Shaping a nanobody against 7,8-dihydroneopterin aldolase

The target was 7,8-dihydroneopterin aldolase, a folate-pathway enzyme, from a bacterium of the PVC group. The site lay mainly across neighbouring helices and the loop between them, a surface with hydrophobic patches among many arginines and lysines.

The target sequence: MSSDRKTMDQIRLSRITLNTVIGVNPRERKTPQPVNVDLTLHLDLRAAGRRDRLRDTIDYAALVQRVRKVASKSHFRLLESLAEALAGLCLREKRVAAVDVTVEKPQALPGIGVAVTISRSR

The binder was a 120-residue nanobody, numbered here sequentially along its chain. Its starting sequence: QVQLQESGGGLVQAGGSLRLSCAASGSIDNIFFQGWYRQAPGKEREQVAGISVGGIANYADSVKGRFTISRDNDTVYLQMNSLKPEDTAVYYCAAFAFVDDSSDDVALYWGQGTQVTVSS

Computed backbone of the complex, before any changes:
């Protein structure tokens, strides 16, 4: 599909552990639960590598803070909805051409985690 | 700040259709996600549909195939077809946005809601 995307540089933000109200069960509506997020940002990093300047890349610390704020303020029922909101957040960065978002509910069923992965591009 | 205003609600017979609109104003360029929620009397507010800044939609299972979310600049729509009495609720639009152009803070904004009543 997108050969440019496969050869494009990336920043991976892995194991972002959040607590968020998510799920359809009544207990889930009142009590935050752990959710794991992985983000893969596809962008061109050549300028940042040449000039060693933060403004030429993504401020990923600030992005993680925004991810945590979305999670803390959201009461989504579906993993897909949280993933879409996080994809939208990432794509607000003009340098980001595409993002892969994985959201995992590690305690979705007894002994079983459930995760959703989506890919979005501008 | 973002202000959201819903319209298009009303009374409709089962099997009918309605189109809800959500007009956004204020700092709308700061929006990165929009959605529709509904709340029936005595029930908790539930997500119905969402749409990202890239225009990709997602839906609750209860409305898949019947409802369609779309966006045209500053307005998000919810086309509701094959309406059932259990779709009766106050429908709210919502948006995640940055608080301002320079802020790292994000907020969830809500409209005032529009009543949809589906009679049998």
């Amino acid at each position: 599909m997108s050969s440019d995307r496969k050869t494009m540089d990336q920043i991976r933000l892995s194991r972002i552990t959040l607590n968020t109200v998510i799920g359809v069960n009544p207990r889930e509506r009142k009590t935050p639960q752990p959710v794991n997020v992985d983000l893969t940002l596809h962008l061109d990093l050549r300028a940042a590598g040449r000039r060693d300047r933060l403004r030429d890349t993504i401020d990923y610390a600030a992005l993680v803070q925004r991810v945590r704020k979305v999670a803390s303020k959201s009461h989504f029922r579906l993993l897909e909805s949280l993933a879409e909101a996080l994809a939208g957040l990432c794509l607000r960065e003009k340098r980001v051409a595409a993002v892969d978002v994985t959201v995992e509910k590690p305690q979705a069923l007894p002994g079983i985690g459930v995760a959703v992965t989506i890919s979005r591009s501008r | 700040q973002v202000q959201l205003q819903e319209s298009g609600g009303g009374l409709v017979q089962a099997g009918g259709s309605l189109r809800l609109s959500c007009a956004a104003s204020g700092s709308i360029d700061n929006i990165f996600f929009q959605g529709w929620y509904r709340q029936a009397p005595g029930k908790e507010r539930e997500q119905v549909a969402g749409i990202s800044v890239g225009g990709i939609a997602n839906y609750a299972d209860s409305v898949k195939g019947r409802f369609t979310i779309s966006r045209d600049n500053d307005t998000v729509y919810l086309q509701m077809n094959s309406l059932k009495p259990e779709d009766t609720a106050v429908y709210y639009c919502a948006a995640f946005a940055f608080v301002d152009d320079s802020s790292d803070d994000v907020a969830l904004y809500w409209g005032q809601g529009t009543q949809v009543t589906v009679s049998s």

All the structures and binding effects that follow were computed, and none was measured in an experiment.

In the starting model, the nanobody's CDR1 lay against the target around A85 and L89, CDR2 reached toward the target's R120, and CDR3 ran along the helix carrying R66, K69 and V70. Framework residues met the target's F76 and R77. Each round changed the best design so far and was judged against it.

We begin with G54→V + F98→L, whose predicted effect was positive. In CDR2, G54 had made no lasting contact, and valine only grazed the target's L91, R120 and S121. In CDR3, F98 had spread across the target's R66, L89 and R92, whereas leucine kept just R66. That arginine traded a salt bridge with the binder's D104 for a hydrogen bond to the backbone of its S103. This round could not separate the two substitutions, and both were carried forward.

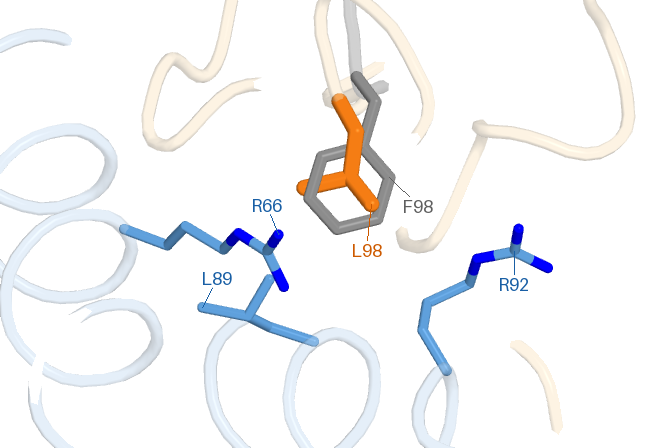
F98→L beside the target's R66, L89 and R92, with the old side chain in gray, the new one in orange and target residues in blue. Each close-up shows one of several predicted models, with close polar atoms joined by dashes; the description keeps to bonds found in a majority of the models.

Next came F32→L + F33→V in CDR1, with a strongly negative predicted effect. F32 had rested on the target's V70, A85, G88, L89 and R92, and F33 on its F76, E84 and A85. With both rings gone, the nanobody could not be placed reliably. Smaller side chains probably left too much of this surface uncovered, and the pair was dropped.

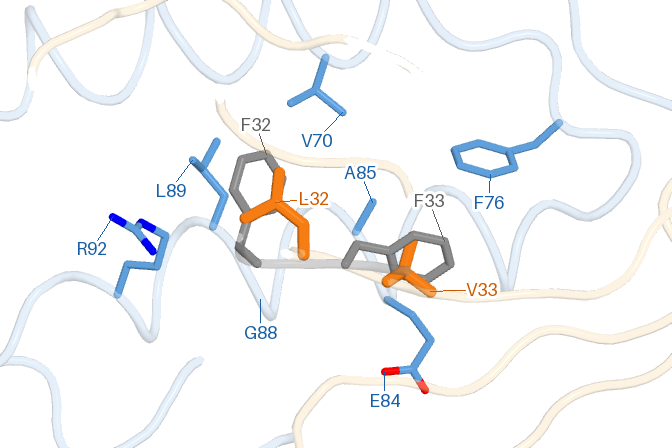
F32→L + F33→V with the target's V70, F76, A85, L89 and nearby residues.

For F32→L + D104→I, the predicted effect was negative. Leucine held on to only the target's L89, while position 104 in CDR3 shifted from the target's A62 and Q65 to Q65 and R66. The shrunken footprint at 32 was a plausible cause, though either substitution could have contributed. Neither was kept.

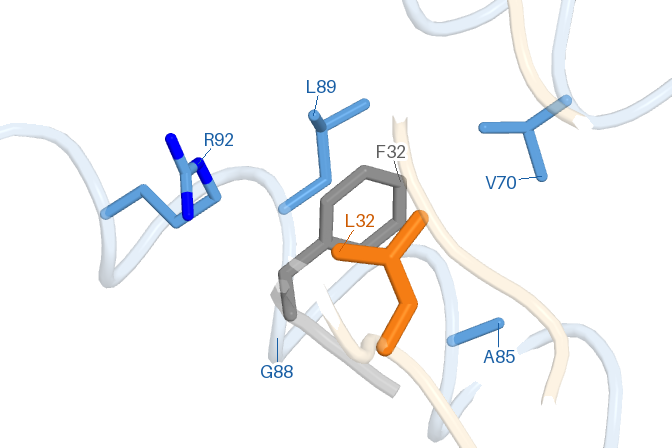
F32→L near the target's V70, A85, G88, L89 and R92.

L108→D had a large negative predicted effect. This CDR3 leucine had only brushed the target's K73, and one might expect an acid to suit a lysine, yet the variant had no dependable binding pose. So slight a contact did not explain the loss. Perhaps leucine supported the shape of the loop itself.

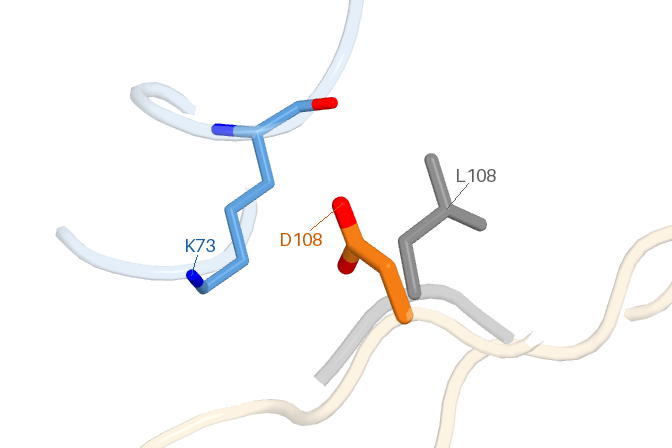
L108→D near the target's K73, with the variant laid onto the earlier design's pose.

At the same position, L108→Q gave a negative predicted effect, milder than that of aspartate. Glutamine skimmed the target's K73 just as leucine had, so again the contacts offered no explanation. Both polar replacements were consistent with a need for a hydrophobic side chain, and leucine stayed.

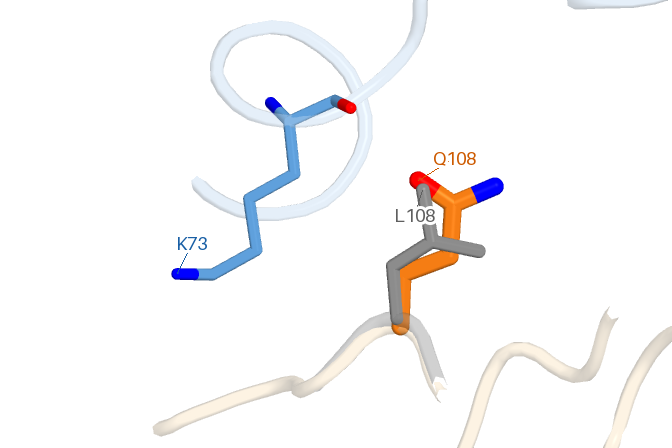
L108→Q beside the target's K73.

The predicted effect of N30→P was neutral. Asparagine and proline alike made only glancing contact with the target's R92, suggesting that this part of CDR1 could tolerate a stiffer backbone. A salt bridge appeared elsewhere, between the binder's E46 and the target's R77, without a net benefit. The design stayed as it was.

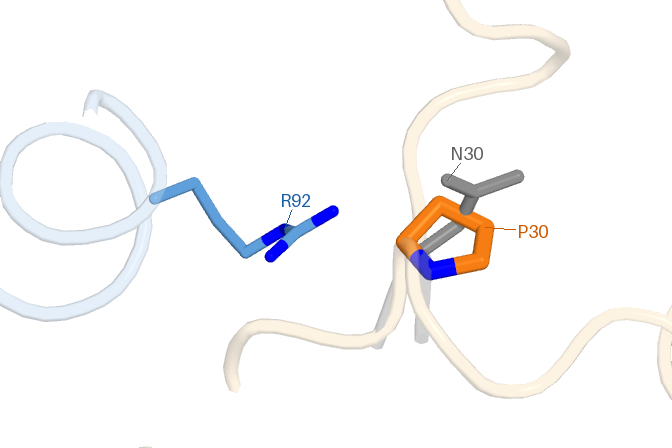
N30→P next to the target's R92.

With V106→D, the predicted effect was sharply negative. This CDR3 valine had nestled against the target's R66, K69 and V70, and with aspartate no reliable complex emerged. Remember that arginine and lysine have long hydrocarbon stems beneath their charged tips. Valine probably used those stems and the target's V70 as a greasy surface, where burying a carboxylate would be costly. It remained in place.

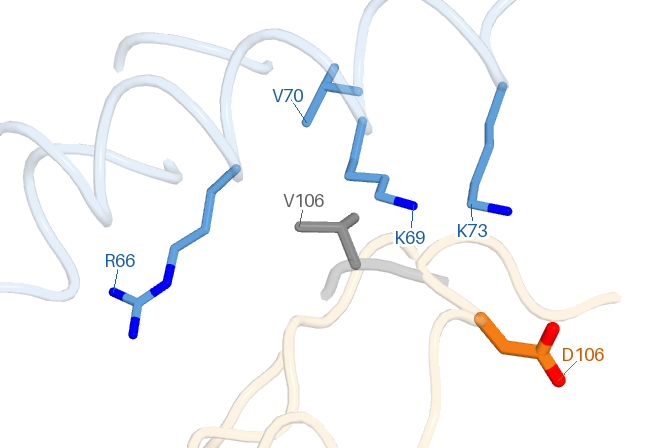
V106→D laid onto the earlier design's pose, among the target's R66, K69, V70 and K73.

Back in CDR1, I31→V + F32→L produced a negative predicted effect. Position 31 lost its faint touch on the target's R92. Leucine at 32 reached the target's L89 and R92 but gave up V70, A85 and G88. Suspicion again fell on the missing ring, although it had not been removed alone, and the pair was discarded.

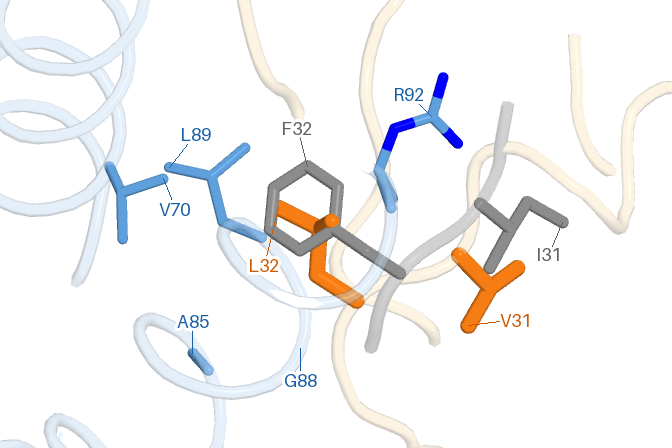
I31→V + F32→L with the target's V70, A85, G88, L89 and R92.

V53→S, in CDR2, was neutral in its predicted effect. Valine had sat against the target's G88, and serine scarcely reached it. That packing apparently contributed little, but with nothing gained, valine was retained.

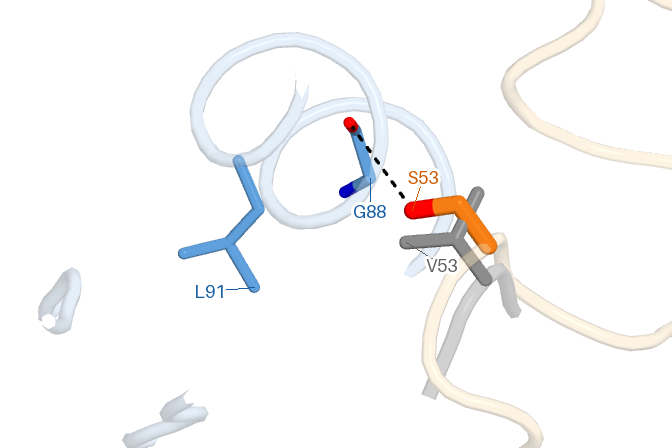
V53→S near the target's G88 and L91.

Nor did V53→E + I56→V shift the prediction appreciably, so the effect was again neutral. Glutamate exchanged the contact with the target's G88 for a salt bridge to its R92, while valine at 56 lay against the target's E84 and R120 as isoleucine had. An exposed salt bridge competes with water, which may be why it brought no net gain. The pair was not adopted.

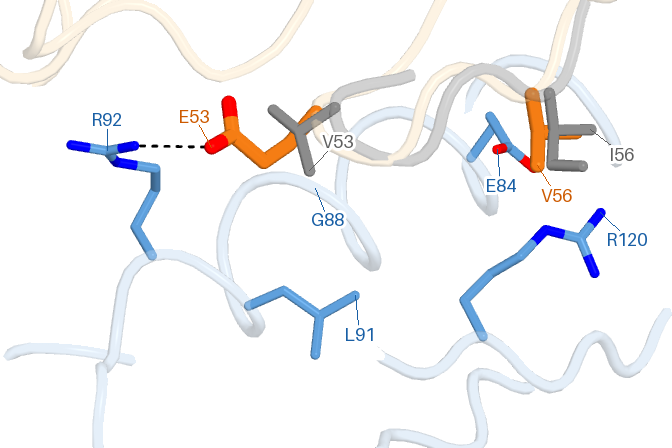
V53→E + I56→V with the target's E84, G88, L91, R92 and R120.

The predicted effect of L98→W was strongly negative. Tryptophan extended beyond the target's R66 to L89, R92 and E93, but the binder's V106 came away from the target's V70. Notice that touching more of the target did not help. The bulky ring may have pushed the rest of CDR3 out of position, and leucine stayed.

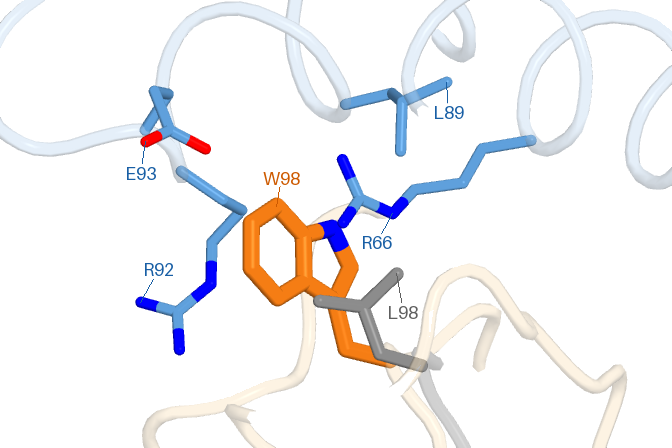
L98→W among the target's R66, L89, R92 and E93.

For D104→T, the predicted effect was essentially nil. Threonine preserved the contacts with the target's A62 and Q65 and added a hydrogen bond to Q65. The binder seemed not to depend on a negative charge here, though aspartate was left in place.

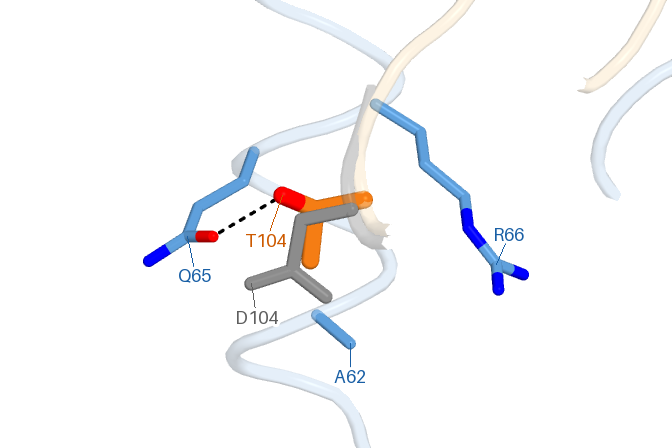
D104→T beside the target's A62, Q65 and R66.

F32→L was then made on its own, and its predicted effect was negative. Of the target patch running from V70 to R92, leucine retained only L89. The binder's Q47 also left the target's F76, and its V53 left G88. This substitution was therefore enough to do harm, probably because a broad, flat ring bridged the helices better than a branched chain. The larger loss when F33→V accompanied it suggested that position 33 mattered too. Phenylalanine was kept.

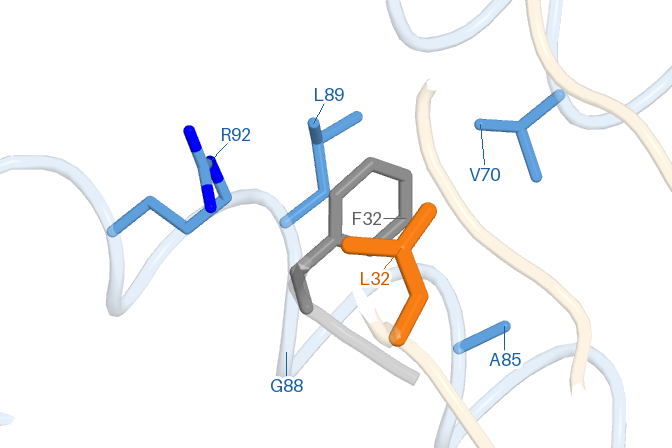
F32→L with the target's V70, A85, G88, L89 and R92.

N58→K + F96→I brought a large negative predicted effect. In CDR2, N58 had hydrogen-bonded to the target's S81, and in CDR3, F96 had covered its V70, K73, S74 and F76. The variant found no convincing position on the target. Losing the ring, losing the hydrogen bond or adding positive charge near a basic surface could each have been responsible. Both original residues stayed.

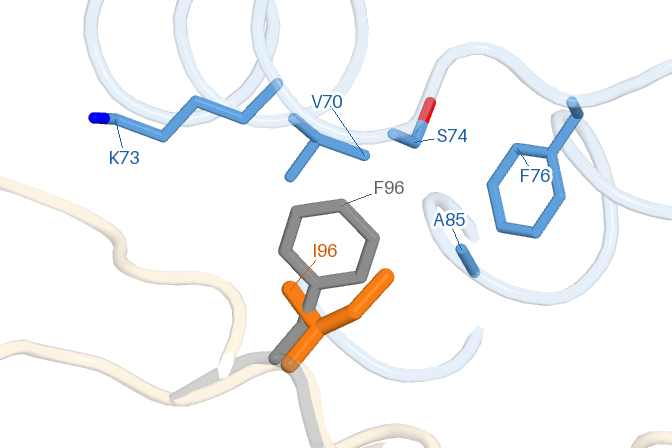
F96→I near the target's V70, K73, S74, F76 and A85.

L98→F restored the starting residue while keeping V54, and the predicted effect was negative. The ring regained the target's L89 and R92, and the binder's D104 recovered its salt bridge to R66. However, the binder's S103 lost its backbone hydrogen bond to R66, and its V106 slipped off the target's V70, as with tryptophan. This supported a benefit from leucine itself, probably because it left room for CDR3 to settle. Leucine was retained.

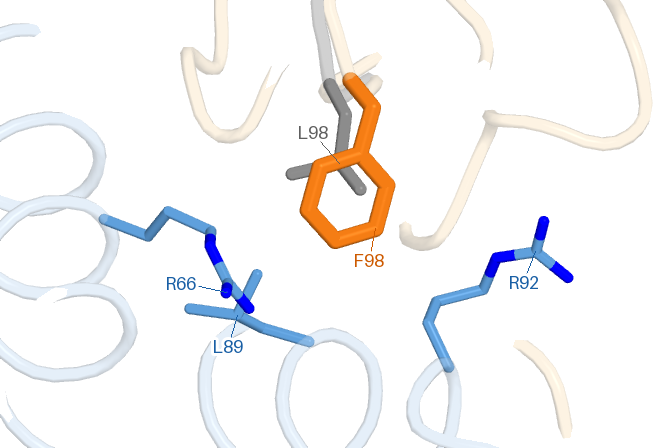
L98→F against the target's R66, L89 and R92.

In CDR2, I56→S had a positive predicted effect. Isoleucine had leaned on the target's E84 and R120, whereas serine stayed against R120 and hydrogen-bonded to it. The binder's V53 and N58 gained packing on the target's L91 and S81 respectively, and its E46 paired with R77. Shortening to valine, alongside V53→E, had made no difference, so the hydroxyl may have mattered more than size alone. Serine was carried forward.

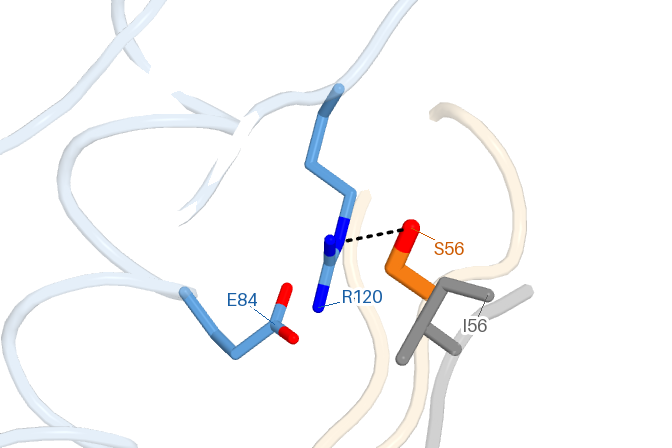
I56→S beside the target's E84 and R120.

With F33→Y, the predicted effect was positive. Tyrosine covered the same target residues as phenylalanine: F76, E84 and A85. Elsewhere, the binder's S56 gained a hydrogen bond to the target's E84, while its Q47 lost one to S81. The added hydroxyl may have suited the polar rim of this patch, but it showed no hydrogen bond of its own to the target, so the reason was uncertain. Tyrosine joined the best design so far.

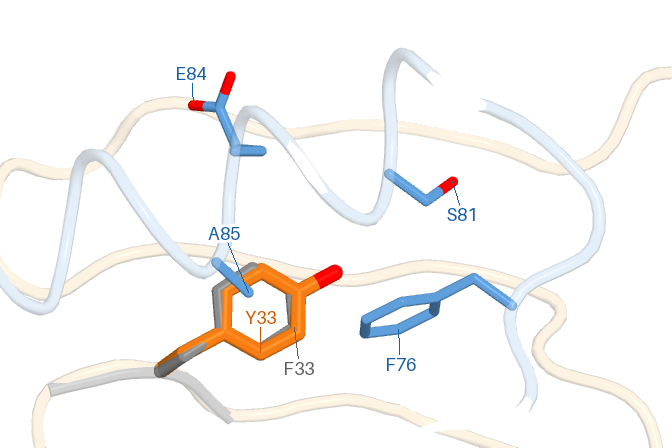
F33→Y among the target's F76, S81, E84 and A85.

A107→G, in CDR3, came out neutral in predicted effect. Both residues only grazed the target's K73, although the binder's neighbouring L108 now packed against it. The methyl group appeared dispensable, but removing it offered no advantage, and alanine stayed.

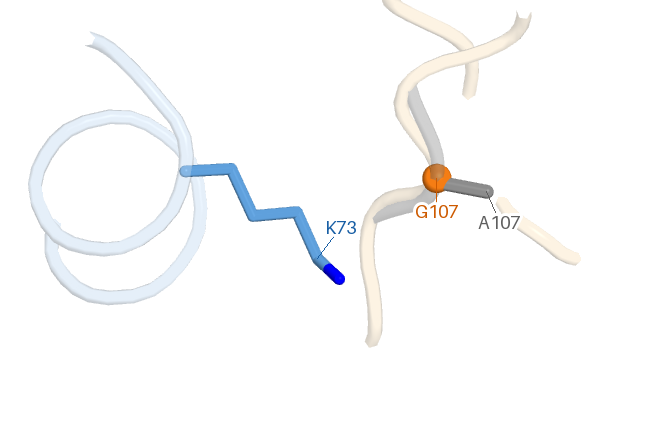
A107→G near the target's K73.

The best design overall thus carried F33→Y + G54→V + I56→S + F98→L. Its predicted effect relative to the start was strongly positive, and its interface was modelled with confidence.

The final sequence: QVQLQESGGGLVQAGGSLRLSCAASGSIDNIFYQGWYRQAPGKEREQVAGISVVGSANYADSVKGRFTISRDNDTVYLQMNSLKPEDTAVYYCAAFALVDDSSDDVALYWGQGTQVTVSS

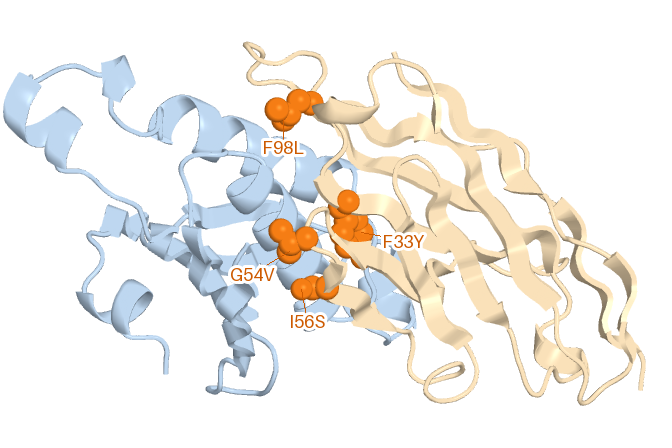
The whole final complex, with the target in pale blue, the binder in pale orange and side chains that differ from the start as orange spheres.

So what did this target want? The predictions favored an aromatic core on the binder: phenylalanine at 32 over the target's V70, G88 and L89, and tyrosine at 33 against its F76, E84 and A85. The binder's F96 and N58 also looked worth preserving, though they were only changed together. In CDR3, the models preferred leucine at 98 beside the target's R66, valine at 106 against its K69 and V70, and leucine at 108. In CDR2, they favored a small polar serine at 56, hydrogen-bonding to the target's E84 and R120. The binder's V54 lay against the target's L91, but its own worth was never established.

Binder positions 30, 53, 104 and 107 tolerated the replacements tried. What the predictions disfavored was shrinking the ring at 32, putting an aromatic residue at 98, making 108 polar, and placing an acid at 106 merely because the target was positively charged nearby.